Shaping a minibinder against an MmcQ/YjbR family protein

The binder covers an exposed stretch of beta sheet, its flanking loops and a neighboring helix on an MmcQ/YjbR family DNA-binding protein from Negativicutes. All structures and binding changes here are predictions, with nothing measured.

Target sequence, possibly a single domain: MFRHASNRKWFALIMNVKRTVLHKDGTPDLLDVMNLKIRPQEAEQLHHIPGIYPAYHMNHRLWISVVLDNSLADEAILALIKASYLLTE

Starting 65-residue binder: QSSSIPITFKEFQREMPSTAALRRAARAPPYVVLRPEGGEEEEEEDEEDQELMEATLRALEAQLQ

Predicted starting complex, target first:
Amino acid sequence: MFRHASNRKWFALIMNVKRTVLHKDGTPDLLDVMNLKIRPQEAEQLHHIPGIYPAYHMNHRLWISVVLDNSLADEAILALIKASYLLTE
Amino acid sequence: QSSSIPITFKEFQREMPSTAALRRAARAPPYVVLRPEGGEEEEEEDEEDQELMEATLRALEAQLQ
Repeated sequence: MFRHASNRKWFALIMNVKRTVLHKDGTPDLLDVMNLKIRPQEAEQLHHIPGIYPAYHMNHRLWISVVLDNSLADEAILALIKASYLLTE
Repeated sequence: QSSSIPITFKEFQREMPSTAALRRAARAPPYVVLRPEGGEEEEEEDEEDQELMEATLRALEAQLQ
């Protein structure tokens, strides 16, 4: 966990978790996952993208979980990270 | 025990330019949390986010056992 020295905000949590923590009907295999903050108005659109889920344990400010299985292009992932960074700075 | 690493977006992009780099970070036990460097912010809601984050980290640590 990375914490900012001057503003305790975080913009990314990167972890290896069971698929079932994201989707109760999923298989118990391990996934590489990243939680990111999003704008609330974009949540519905993002949840339709394969590999993006409502965040594990992080619904307070509309966070998503992004599965790092190469289904999303690096550029798309980087854009999501930048958006989270800007929302938390 | 847990570490929060401050990082600028330029540094992050340089360190993690690809999904492969992110996946390597995901496998560092037990997790990696990133925060923007140098921001100054009042944090009324940040305390609630902090509590949720800590609960999430505890749950992840329990799953690794």

Each mutant is built on and compared with the baseline, the best design so far. Mutations are in the binder; residues with three-letter names are the target's unless marked otherwise.

What happens with M53L, where the third helix's methionine touches Met1, Trp10 and Leu13? The mutant is predicted to bind more tightly and becomes the baseline. Leucine keeps Trp10 and Leu13, while the binder's Asp46 and Asp49 gain salt bridges to Lys9 and Lys37. A less flexible hydrophobic side chain may seat this helix better.

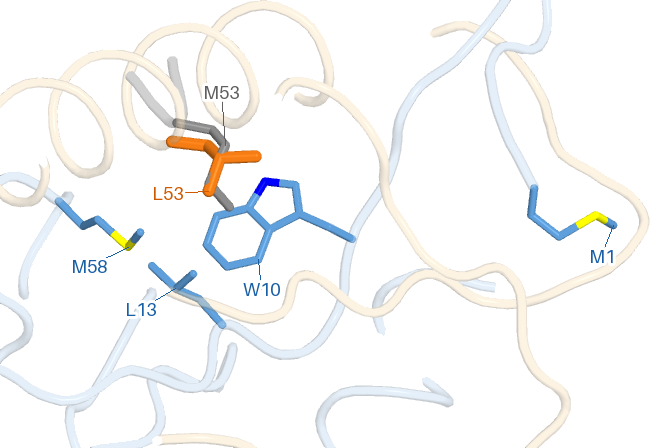
M53L near Met1, Trp10 and Leu13, with the old side chain gray, the new one orange and target residues blue. The close-ups each come from a single predicted structure, whose polar contacts are dashed; the description keeps to bonds found in a majority of the models.

How does F9L/T19V/A26P fare? In the first helix, the phenylalanine contacts Ile81, Lys82 and Tyr85; in the second, the threonine touches Leu68 and hydrogen-bonds to Asp74, and the alanine meets Met15 and Asp32. It is expected to reduce affinity, and no reliable placement emerges. Proline could disrupt its helix, but no mutation is isolated.

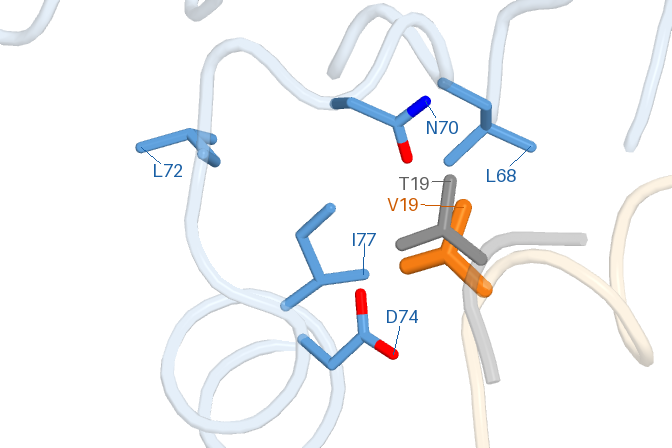
T19V near Leu68, Asp74 and Ile77.

What about F12M/Q50Y/T56R, replacing a first-helix contact with Ile81 and third-helix residues that graze Arg8 and Trp10 or rest on His57? Weaker binding is predicted. The docking is too uncertain to suggest which change matters.

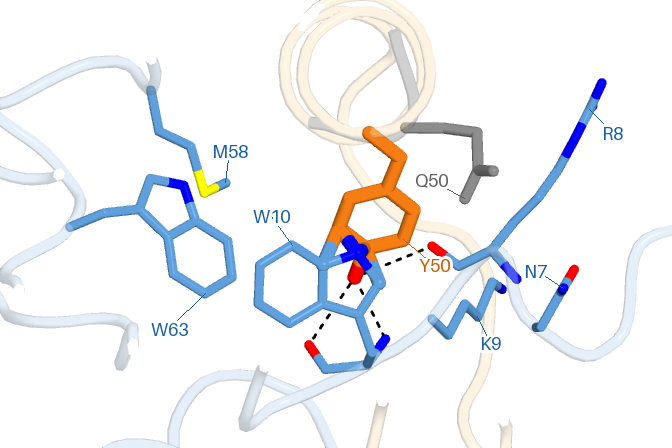
Q50Y near Arg8, Lys9 and Trp10.

What does P36A do to a loop proline lying against Phe11, Tyr85, Thr88 and Glu89? It is expected to reduce affinity. Alanine reaches only Tyr85 and Glu89, so the ring probably fills space beside Phe11, and may also stiffen the loop.

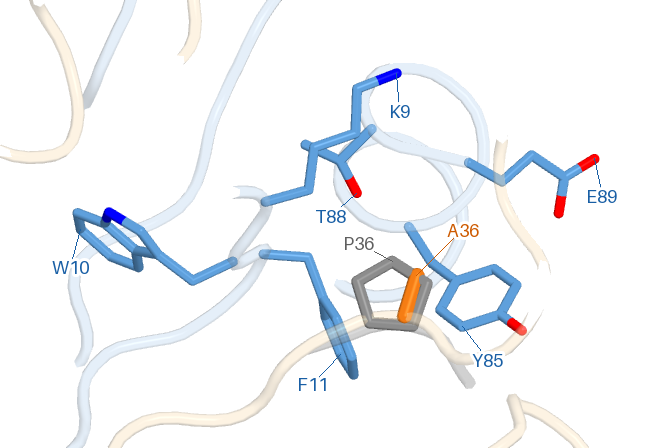
P36A near Phe11, Tyr85, Thr88 and Glu89.

How does D49M affect the third helix, whose aspartate pairs with Lys37 and touches Trp63? The mutant is predicted to bind more weakly. The binder shifts, methionine lands on Leu86, and the salt bridges to Lys37 and Lys9 disappear. The aspartate likely helps position the helix.

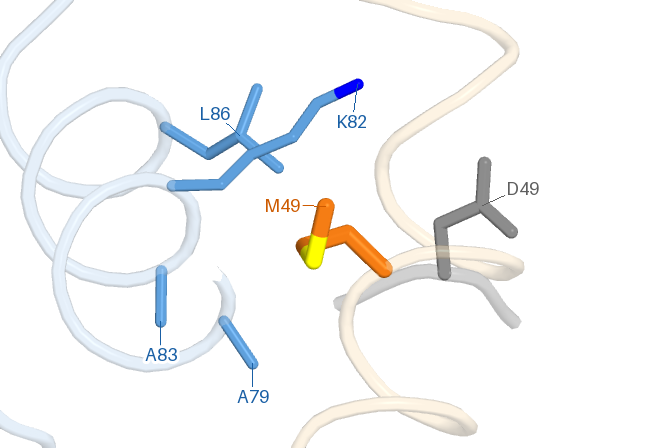
D49M near Lys82 and Leu86, with the old binder overlaid on the new pose.

What follows from E42L, at a loop glutamate with no lasting target contact? This mutant is predicted to bind much more tightly and takes over as the baseline. Leucine lies along Asn7, Arg8 and Lys9, its backbone bonding to that of Asn7. The binder's Gly39 and Glu40 add backbone hydrogen bonds to Arg8 and Lys9, although the salt bridges to Lys9 and Lys37 go. Even basic residues have nonpolar stems, and covering them may settle the loop.

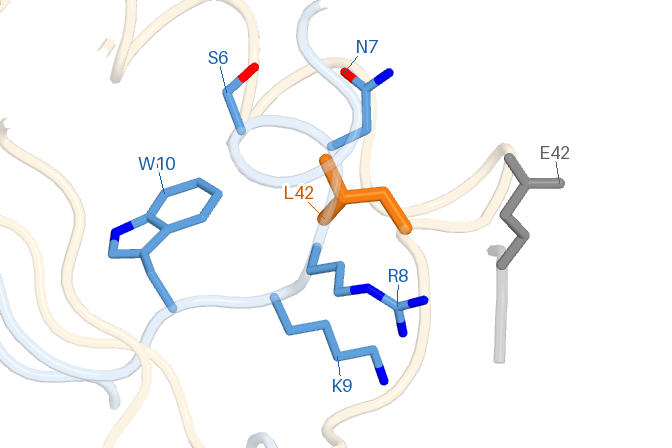
E42L near Asn7, Arg8 and Lys9, with the old binder overlaid on the new pose.

What is the effect of L34I, where the binder's second strand pairs with and packs against Phe11 and Ala12? Much weaker binding is predicted. Isoleucine keeps those interactions and adds Ile14, while the binder's Gln50 leaves Trp10. These contacts hardly explain the drop; branching closer to the backbone may fit poorly.

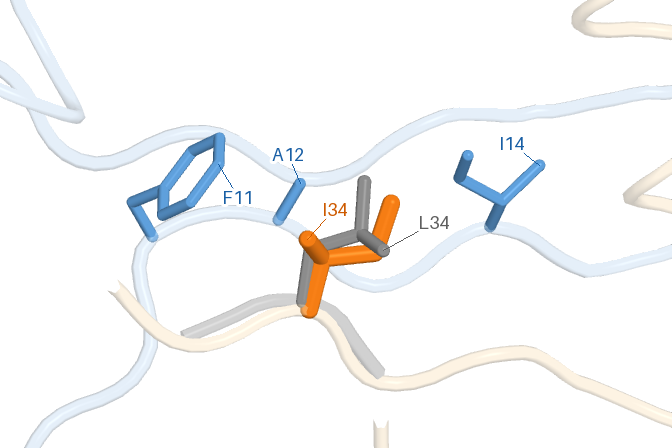
L34I near Phe11, Ala12 and Ile14.

And D46L, at a third-helix aspartate that now only brushes Lys9? It is expected to reduce affinity sharply. Leucine packs against Lys9, but the binder moves and its loop loses the backbone bonds to Arg8 and Lys9. One nonpolar contact apparently cannot repay that disturbance.

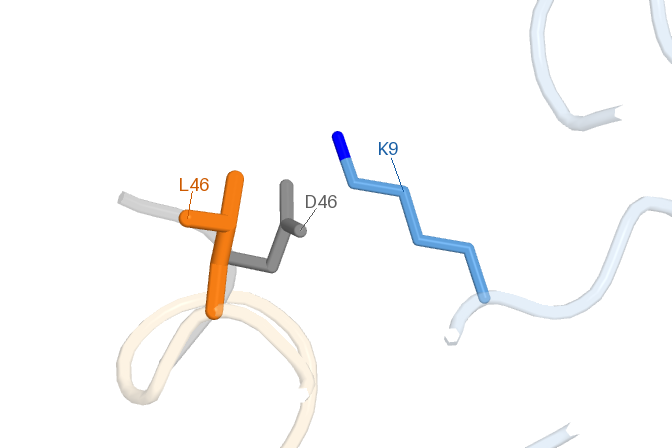
D46L beside Lys9.

What comes of E40G, where the loop glutamate touches Lys9 and pairs with its backbone? Predicted binding is essentially unchanged, and the baseline stays. Glycine retains the backbone bond, suggesting that the side chain contributes little.

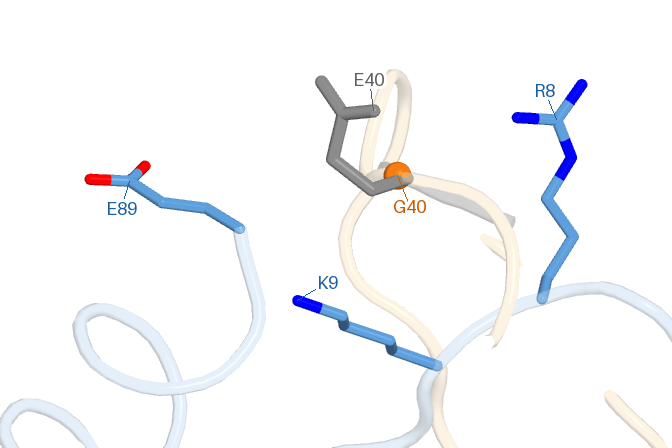
E40G near Arg8, Lys9 and Glu89.

How does S18W/L53I/L57F compare? The loop serine skims Asp74; in the third helix, position 53 contacts Trp10 and Met58, and position 57 grazes Leu13. The mutant is predicted to bind far more weakly, with no dependable pose. Added bulk or altered branching could be responsible.

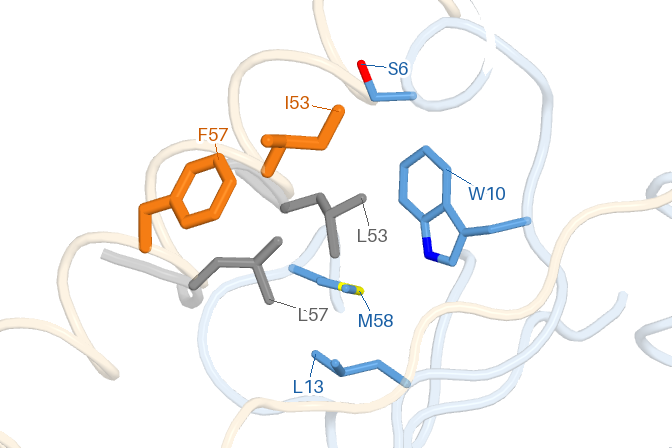
L53I/L57F near Trp10, Leu13 and Met58, overlaid on the earlier design's pose.

What does T19V do alone, given the threonine's contact with Leu68 and hydrogen bonds to Asp74? Affinity is expected to stay about the same, and the mutation is set aside. Valine keeps the backbone bond and packs against Leu68, Asp74 and Ile77, plausibly offsetting the lost hydroxyl.

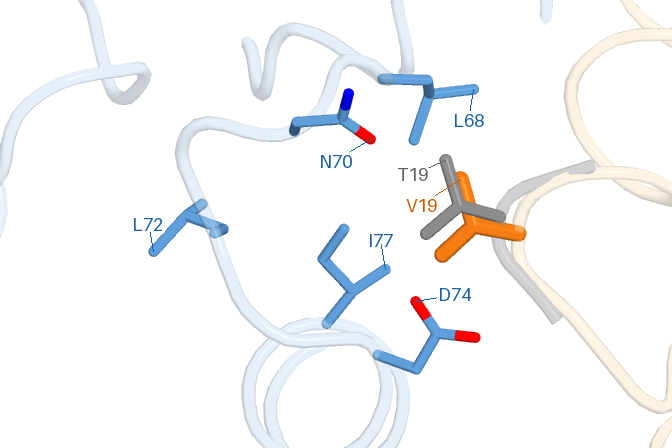
T19V beside Leu68, Asp74 and Ile77.

What happens with P36A/E37V/Q63K? The proline sits against Phe11, Tyr85, Thr88 and Glu89, the adjacent glutamate grazes Tyr85, and the third-helix glutamine has no stable partner. A large reduction in affinity is expected. Alanine again loses Phe11 and Thr88, while valine and lysine add no contacts. Removing proline probably contributes, as it did alone.

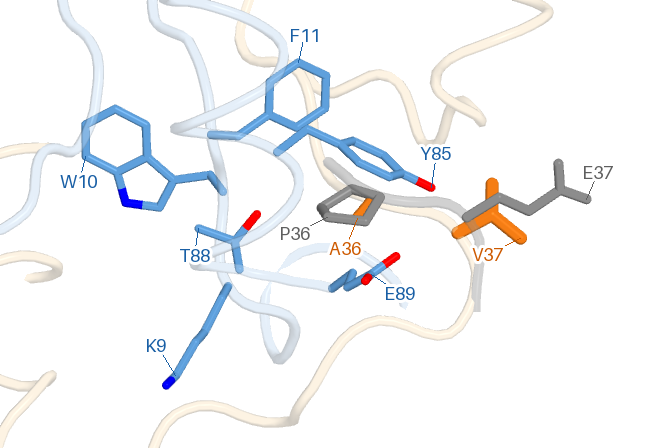
P36A/E37V near Phe11, Tyr85 and Thr88.

What about D49R/L53V/L60A along the third helix? The aspartate touches Trp10 and hydrogen-bonds to Trp63, position 53 meets Trp10 and Met58, and position 60 covers Met15. Binding is predicted to be much weaker, and the placement is uncertain. Reversing a charge and shrinking hydrophobic side chains could each contribute.

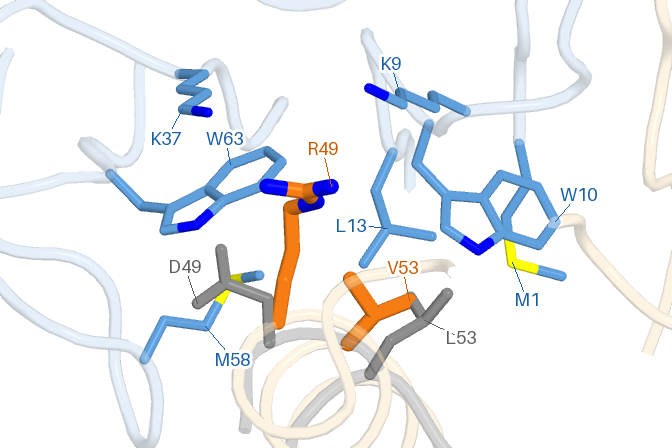
D49R/L53V near Trp10, Lys37 and Trp63.

How does F12L/R35Q/L57F behave, altering contacts with Ile81, with Arg8, Lys9 and Trp10, and marginally with Leu13, respectively? It is expected to reduce affinity greatly. The binder shifts: leucine reaches Phe2, Phe11 and Ile81, but glutamine and the new phenylalanine find no steady partner. The second helix also loses Met15, Met34 and Leu68, so the cost may be spread widely.

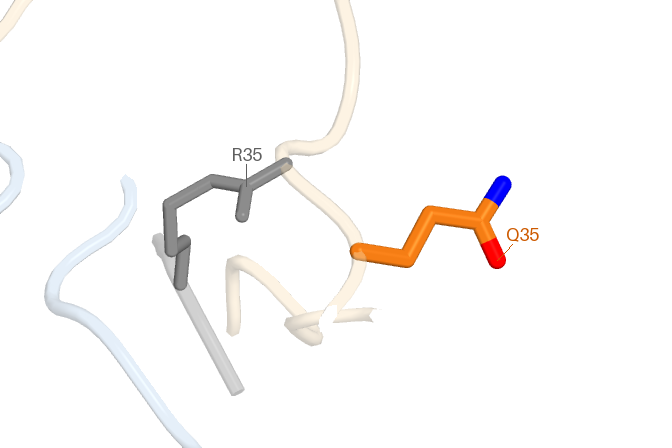
R35Q with the old binder overlaid on the new pose, and no target residue close enough to draw.

What does R35H do at the second strand's arginine, which lies along Arg8, Lys9 and Trp10? The mutant is predicted to bind more weakly. Histidine touches Ser6, Lys9 and Trp10 and hydrogen-bonds to the backbone of Arg8 and Lys9, while the binder's Gln50 loses Trp10. Arginine's long reach may matter more than these bonds.

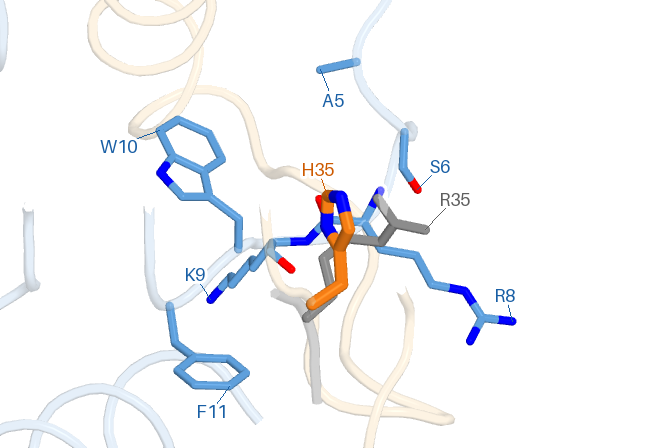
R35H near Arg8, Lys9 and Trp10.

What results from L22H/E54A/L60V? The second-helix leucine contacts Met34, Leu68 and Ile81; in the third helix, the glutamate skims Arg3 and the leucine touches Met15. Far weaker binding is predicted, without a trustworthy pose. Polar histidine may suit that hydrophobic patch poorly, though its effect is not isolated.

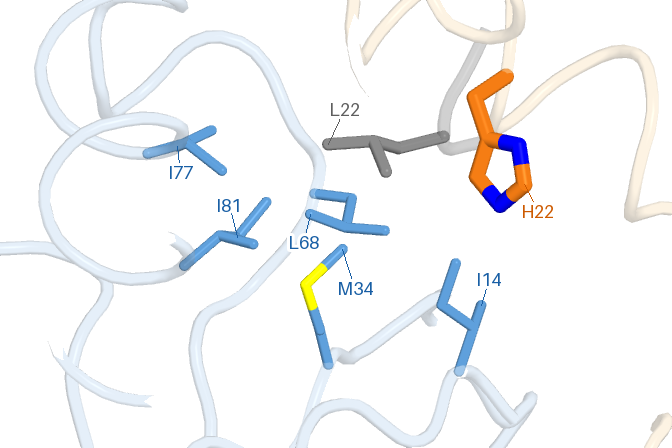
L22H near Met34, Leu68 and Ile81.

How does F9Y/T19V/A59D fare? The phenylalanine lies on Ile81, Lys82 and Tyr85, the threonine engages Leu68 and Asp74, and the third-helix alanine has no steady contact. The combination is expected to enhance affinity and is kept. Tyrosine adds Phe11, valine packs against Asp74 and Ile77, and aspartate hydrogen-bonds to His57; the binder's Leu22 trades Met34 and Leu68 for Ile14. Since T19V alone was neutral, the other mutations are likelier contributors, but neither is tested separately.

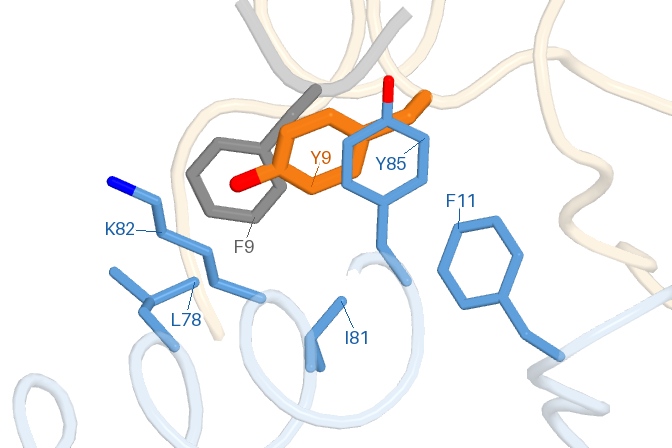
F9Y near Phe11, Ile81, Lys82 and Tyr85.

The best design overall carries F9Y/T19V/E42L/M53L/A59D and is predicted to bind much more tightly than the start, with a confidently modelled interface.

Final sequence: QSSSIPITYKEFQREMPSVAALRRAARAPPYVVLRPEGGEELEEEDEEDQELLEATLRDLEAQLQ

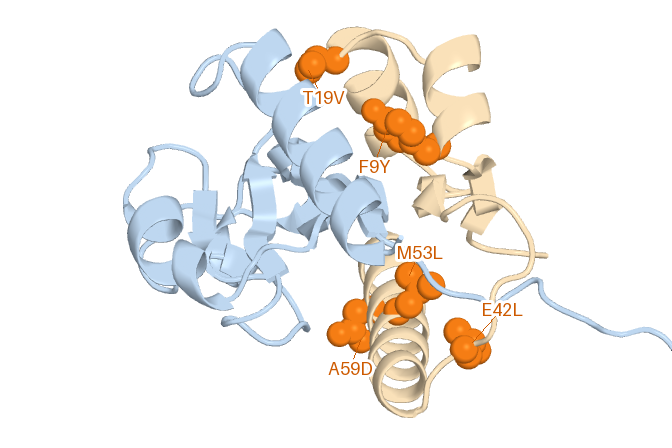
The final complex, with the target pale blue, the binder pale orange and side chains differing from the start as orange spheres.

The predictions favor a binder whose strand pairs with Phe11, Ala12 and Ile14, with leucine at position 34, arginine at 35 and proline at 36. They also favor leucine at 42 against Arg8 and at 53 against Trp10 and Leu13, with aspartates retained at 46 and 49. Position 40 tolerates glycine, and 19 accepts threonine or valine.

The best model also places aromatic rings at binder positions 9 and 12 against Ile81, leucines at 22 and 60 against Ile14 and Met15, arginines at 23 and 27 against Asp32, and aspartate at 59 beside His57, though none is tested alone. The clearest changes to avoid are isoleucine at 34, histidine at 35, alanine at 36, and the hydrophobic replacements tried at 46 and 49, each predicted to weaken binding despite making contacts of its own.